Nanobody variants against a MarR family regulator

A glutamine on a target helix stood out at this site, its side chain and backbone both engaged by the starting nanobody. The target was a MarR family transcriptional regulator from Pseudomonadota, possibly a single domain. All structures and binding effects here were predicted by computation, and none was measured.

Target: MDAQLRQIGLTTPQYAVLAYLKVAPGASNAVLARQAFVTPQTMQAILVTLEKSGLIKRTPHPEHGRVQQTELTRLGDQALEAASVIVADAEKRLVDAAAPLDPELVANILMRLASAMR

Starting nanobody: QVQLQESGGGLVQAGGSLRLSCAASGRISDVLFMGWYRQAPGKERELVATIYSGGATGYADSVRGRFTIARDNAKNTVYLQMNSLNPEDTAVYYCNAGIRSSGGSSLEIYWGQGTQVTVSS

Structure prediction before any mutation:
Amino acid sequence: MDAQLRQIGLTTPQYAVLAYLKVAPGASNAVLARQAFVTPQTMQAILVTLEKSGLIKRTPHPEHGRVQQTELTRLGDQALEAASVIVADAEKRLVDAAAPLDPELVANILMRLASAMR
Amino acid sequence: QVQLQESGGGLVQAGGSLRLSCAASGRISDVLFMGWYRQAPGKERELVATIYSGGATGYADSVRGRFTIARDNAKNTVYLQMNSLNPEDTAVYYCNAGIRSSGGSSLEIYWGQGTQVTVSS
Repeated sequence: MDAQLRQIGLTTPQYAVLAYLKVAPGASNAVLARQAFVTPQTMQAILVTLEKSGLIKRTPHPEHGRVQQTELTRLGDQALEAASVIVADAEKRLVDAAAPLDPELVANILMRLASAMR
Repeated sequence: QVQLQESGGGLVQAGGSLRLSCAASGRISDVLFMGWYRQAPGKERELVATIYSGGATGYADSVRGRFTIARDNAKNTVYLQMNSLNPEDTAVYYCNAGIRSSGGSSLEIYWGQGTQVTVSS
């Protein structure tokens, strides 16, 4: 999955942020960091990269001027559309390869193995 | 089933311009994006520019304002206009395209063979 996303200029963490912003536009740095289980500093670095790439835009909150709101740009939305096709295909291939096993069980096993291999 | 052919590379002096072309041929269905990457000797391949089917364009920071990507949908061709070239732009330039498969369930990514761009001082 990560190698395929690189072919369109994205990393997996970048995709995850774009995908979350599609369903929760205007999310703050703090919300995004909690969702991704990283520090606000780490999330800020990801967001700076995405902003420089033109995939997101950040604006001050109208009532809390030091809080930034983050939204997808038109470029970000179109990039996410292409990336979502890649991700959906990878997920389908994993489910198909694991049949007849329960897809949720396979996903849990893979997450546990990935964690153990870190 | 789909072939991408780059052209327009060559030798140019610093400050000059080149226009790269990448033509897609074969059975071409739903093209989601086309783009340009480059690889200098000893470096990793890097994204230069991308154009999506909806018309949005994206650029690497190092080329923004100097390079322009455009697409001719009737010819399934993407162009990269490169202005104000400097020696650091020297690389092999690769075209790619993401084309949705018949049935729409997957995205197939094709690459060209690359075209050399050399910028002399």

Numbering is sequential along each chain, not an antibody scheme. The glutamine was target Gln7, met by the nanobody's framework and CDR3. CDR2 lay against the target helix around Leu75 and Gln78, while CDR1 and CDR3 reached farther along it. Each variant was compared with the parent sequence, meaning the best design so far. Every replacement was in the nanobody.

Ala56Ser, in CDR2, was disfavored by the calculation. Alanine had packed against target Arg74, Leu75 and Gln78 and made a backbone hydrogen bond to Gln78. The serine variant could not be placed reliably on the target, so the hydroxyl's effect was unclear.

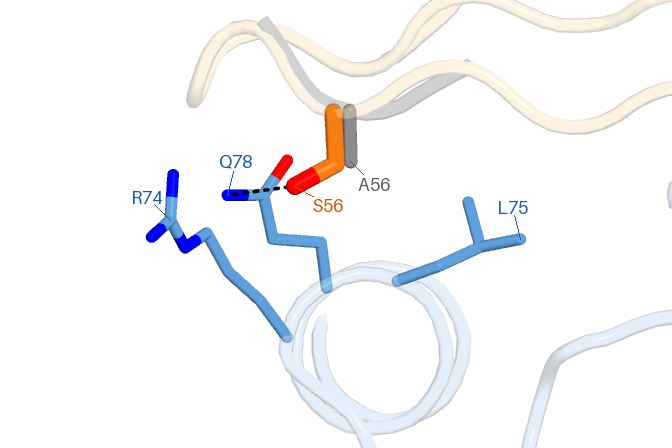
Ala56Ser beside target Arg74, Leu75 and Gln78, with the old side chain gray, the new one orange and target residues blue. The close-ups each come from a single predicted structure, whose polar contacts are dashed; the description keeps to bonds found in a majority of the models.

With Arg100Phe, in CDR3, the nanobody was far less likely to bind, by the model. Arginine had only grazed target Val85, and the variant had no dependable binding position. That faint contact did not explain so large a loss.

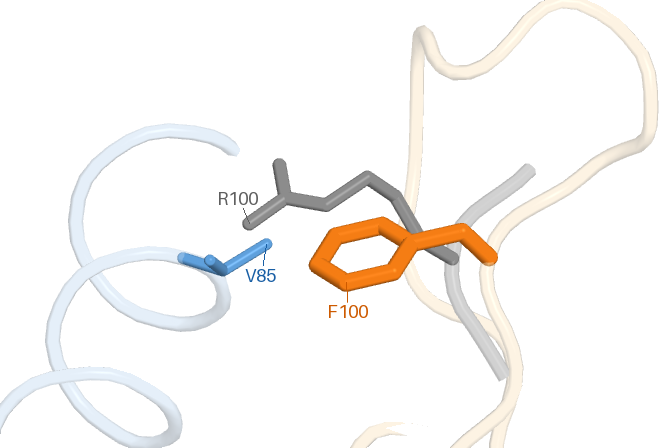
Arg100Phe, laid onto the parent's pose, near target Val85.

Tyr52Val, in CDR2, was predicted to bind more weakly. The tyrosine had rested on target Leu75, Gln78 and Ala79. No trustworthy arrangement emerged with valine, which was probably too short to cover the same stretch of helix.

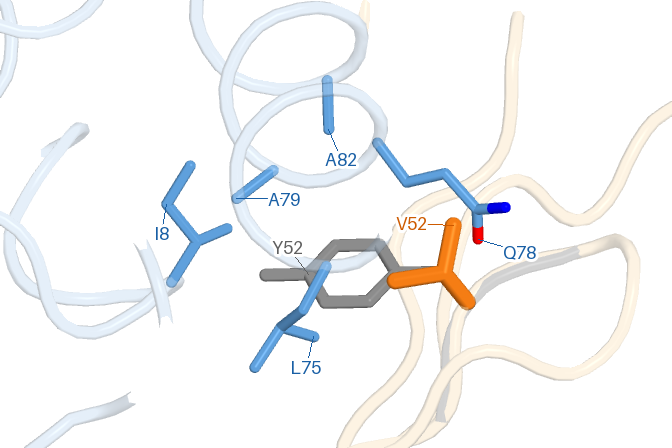
Tyr52Val, laid onto the parent's pose, with target Leu75, Gln78 and Ala79.

The modelled interface deteriorated with Asn96Arg, in CDR3. Asparagine had hydrogen-bonded to the backbone of target Gln7, and the variant's placement was uncertain. Arginine can also donate hydrogen bonds, but its length may have been awkward so close to the target's main chain.

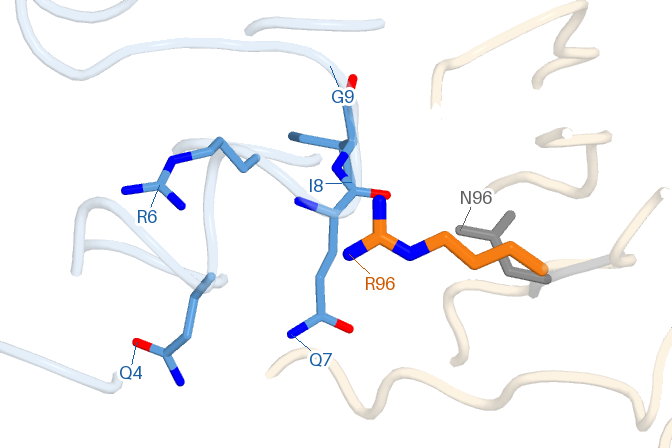
Asn96Arg, laid onto the parent's pose, near target Gln7, Ile8 and Gly9.

Tyr52Lys was strongly disfavored by the calculation. The ring that had covered target Leu75, Gln78 and Ala79 was gone, and the model settled on no convincing complex. A flexible, charged chain was presumably a poor substitute on this largely nonpolar patch.

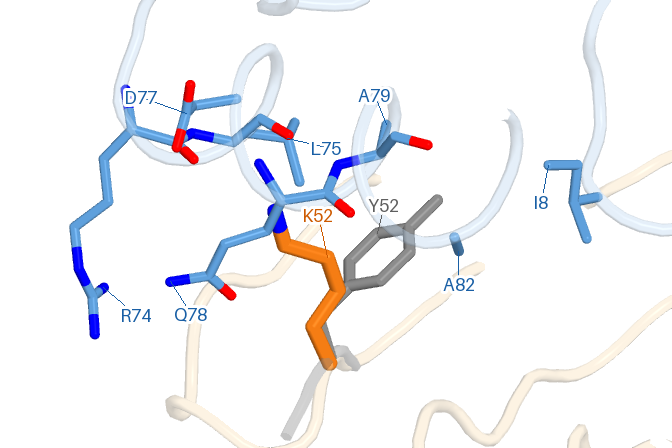
Tyr52Lys, laid onto the parent's pose, with target Leu75, Gln78 and Ala79.

Thr57Ile, in CDR2, was predicted to bind more tightly and entered the parent sequence. Threonine and isoleucine both merely brushed target Leu75, so contacts did not account for the gain. Isoleucine kept the beta branch while dropping the hydroxyl, which might have suited the loop or the nearby leucine.

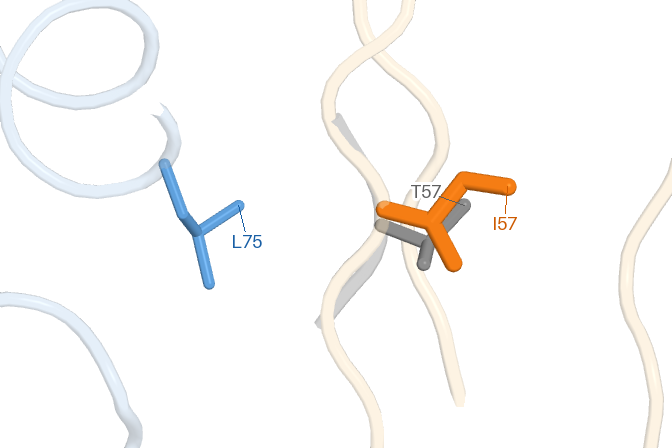
Thr57Ile near target Leu75.

Ile109Leu, in CDR3, made binding less likely, by the model, and was discarded. Both isomers packed against target Gln7. The contacts offered no explanation, though moving the branch point could have altered the fit or the local backbone preference.

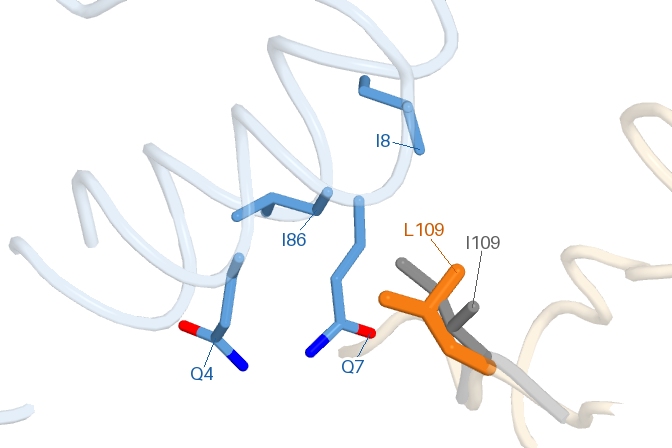
Ile109Leu with target Gln4, Gln7, Ile8 and Ile86.

The modelled interface improved with Leu32Met, in CDR1. Leucine had only skimmed target Ala82 and Val85, whereas methionine packed against both and against Glu81. Its longer, unbranched chain apparently reached a helix face that leucine fell just short of. The parent sequence now carried Leu32Met + Thr57Ile.

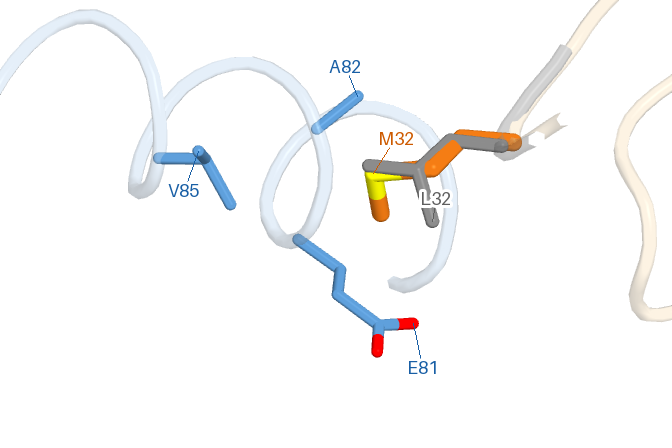
Leu32Met beside target Glu81, Ala82 and Val85.

Tyr52His was predicted to bind much more weakly. Histidine kept the packing on target Gln78 and Ala79 but lost Leu75, and the nanobody's framework Tyr37 lost its hydrogen bond to the backbone of target Gly9. A smaller, more polar ring seemed unable to stand in for tyrosine.

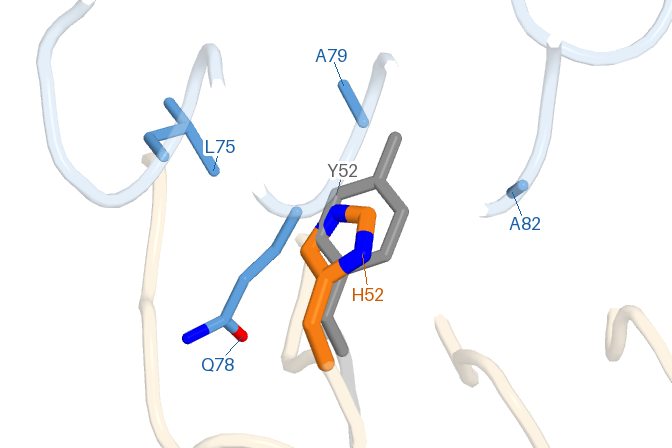
Tyr52His with target Leu75, Gln78, Ala79 and Ala82.

Ala56Ser, tried again in the updated parent sequence, left predicted binding about the same and was not adopted. Serine retained the packing on target Leu75 and the backbone hydrogen bond to Gln78. It added a side-chain hydrogen bond to Gln78 but gave up packing on Arg74 and Gln78, so the changes may have offset each other. Given the earlier loss, tolerance of serine appeared to depend on the surrounding sequence.

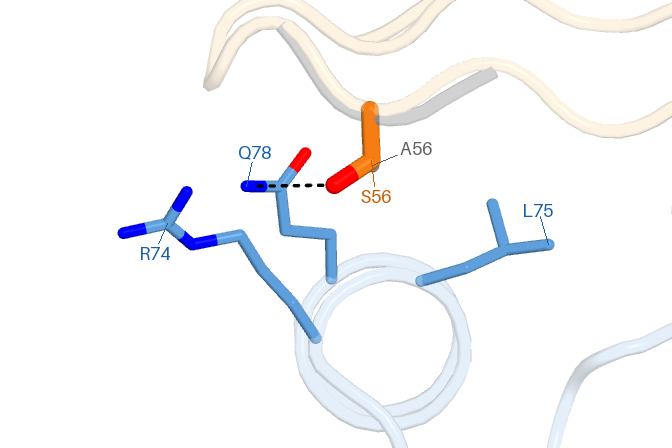
Ala56Ser in the updated parent, beside target Arg74, Leu75 and Gln78.

The calculation was essentially indifferent to Tyr59Phe, in CDR2, and tyrosine stayed. Neither ring made lasting contact with the target, consistent with the hydroxyl having little role in the interface.

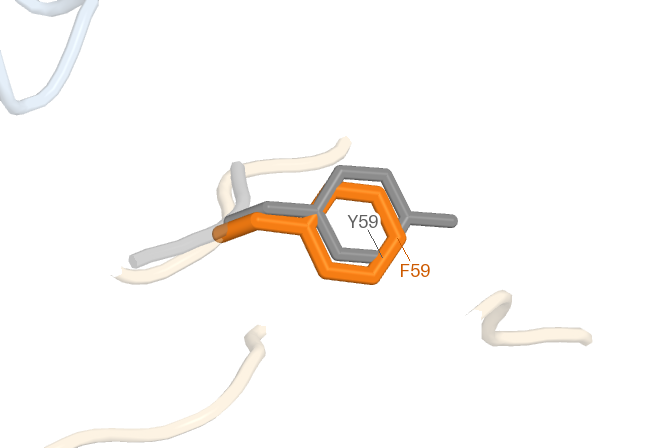
Tyr59Phe, with no target residue close enough to be drawn.

For Ile109Phe, the model indicated that binding was less likely. Phenylalanine kept the contact with target Gln7 and extended to Gln4 and Ile86, yet the wider coverage brought no benefit. Since leucine had also lost ground, isoleucine's beta-branched shape may have mattered more than reach.

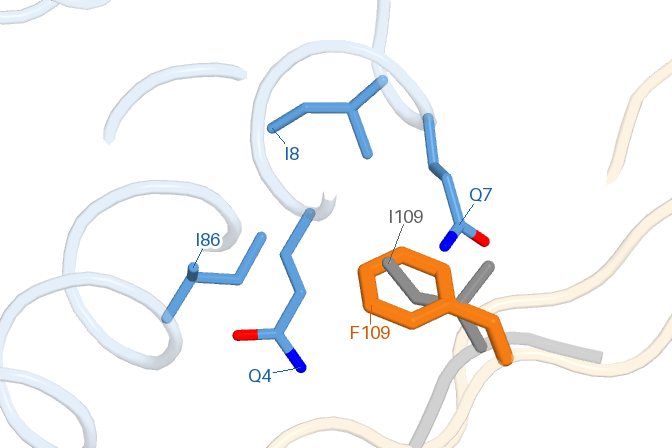
Ile109Phe with target Gln4, Gln7, Ile8 and Ile86.

The modelled interface deteriorated sharply with Tyr52Asp. Aspartate left target Leu75 and Ala79, hardly reaching even Gln78, and the nanobody shifted. Its Met32 came off target Glu81 and Ala82, and its Tyr37 switched a hydrogen bond from the backbone of target Gln7 to that of Ile8. Nanobody Leu47 now packed on target Leu75, and nanobody Arg100 formed a salt bridge with target Asp89, but these did not compensate. Taken together, the replacements at position 52 suggested that a large aromatic side chain helped seat the binder.

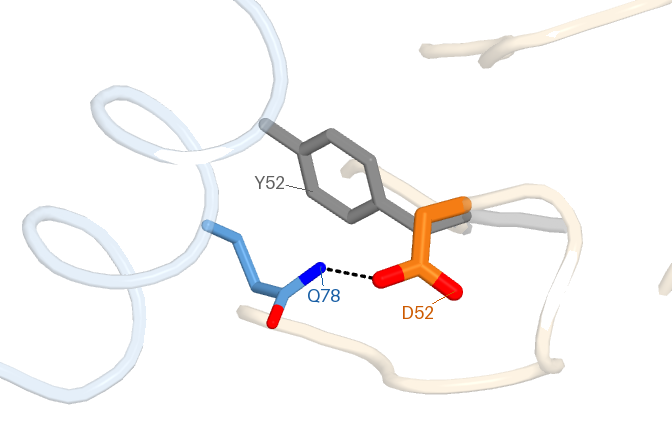
Tyr52Asp near target Gln78, with the parent nanobody laid onto the new pose.

Gly58Leu, in CDR2, was heavily disfavored by the calculation. Glycine had made only marginal contact with target Leu75. Leucine packed on target Ser53 and Leu75, but nanobody Ala56 lost its packing on target Arg74, suggesting that the added bulk displaced the loop.

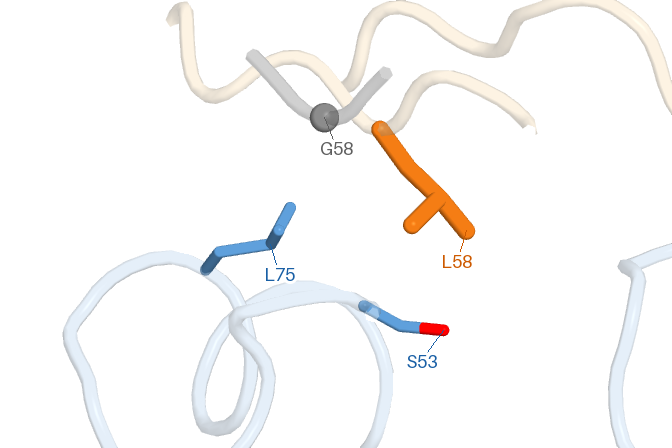
Gly58Leu beside target Ser53 and Leu75.

Phe33Leu, in CDR1, was more likely to bind, by the model, and joined the parent sequence. Phenylalanine had packed on target Ile8 and Ala82, while leucine kept only Ile8. Reduced contact did not itself explain the gain, but a smaller nonpolar side chain may have let its neighbors settle more comfortably.

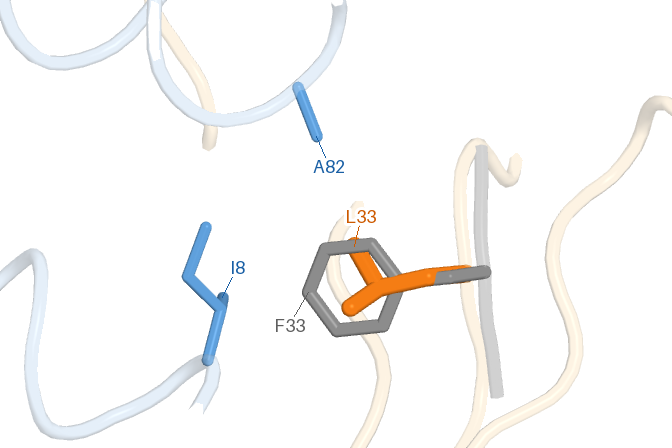
Phe33Leu with target Ile8 and Ala82.

Gly58Ser was predicted to bind more weakly and was not kept. Serine packed on target Leu75, which glycine had scarcely met, but nanobody Ala56 again lost target Arg74. Even a small side chain seemed to disturb the loop, through crowding or the loss of glycine's backbone freedom.

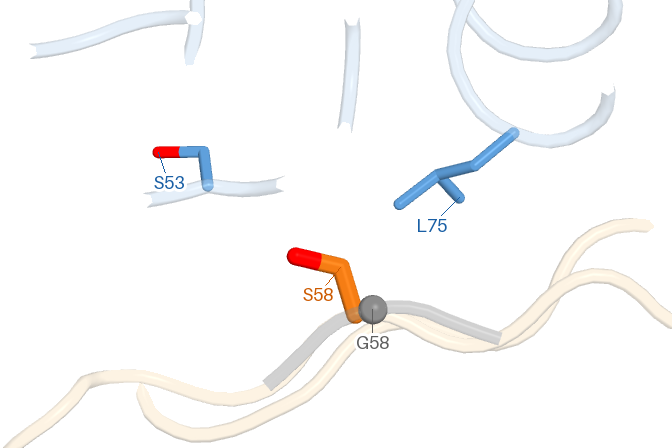
Gly58Ser near target Ser53 and Leu75.

The best design overall was Leu32Met + Phe33Leu + Thr57Ile. The calculation favored it far above the starting nanobody, although confidence in its predicted interface was only moderate.

Final nanobody: QVQLQESGGGLVQAGGSLRLSCAASGRISDVMLMGWYRQAPGKERELVATIYSGGAIGYADSVRGRFTIARDNAKNTVYLQMNSLNPEDTAVYYCNAGIRSSGGSSLEIYWGQGTQVTVSS

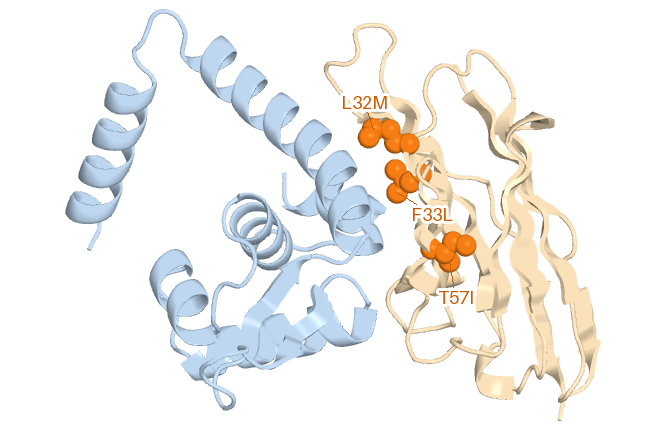
The final complex, with the target pale blue, the nanobody pale orange and the side chains at positions 32, 33 and 57 as orange spheres.

The predictions favored a binder that combined well-fitted nonpolar packing with hydrogen bonds to the target's backbone. Against target Leu75, Gln78 and Ala79, they preferred the large ring of Tyr52 to every smaller or charged alternative tried. Nearby, they favored isoleucine at binder position 57 and glycine at 58, with Ala56 keeping its hold on target Arg74. In CDR1 they favored flexible Met32 against target Glu81, Ala82 and Val85, and the more compact Leu33 against target Ile8.

Around target Gln7, the calculation preferred a short hydrogen-bonding asparagine at binder position 96 and beta-branched isoleucine at 109. Binder Tyr37 and Trp111 also hydrogen-bonded there, while Gly54, Arg64, Ser106 and Leu107 completed the modelled interface, but none of these was varied. The predictions argued against removing Tyr52, adding a side chain at 58, lengthening Asn96 to arginine or exchanging Arg100 for phenylalanine. Extra contact alone was a poor guide to what they favored, especially when it came at the cost of a neighbor's packing.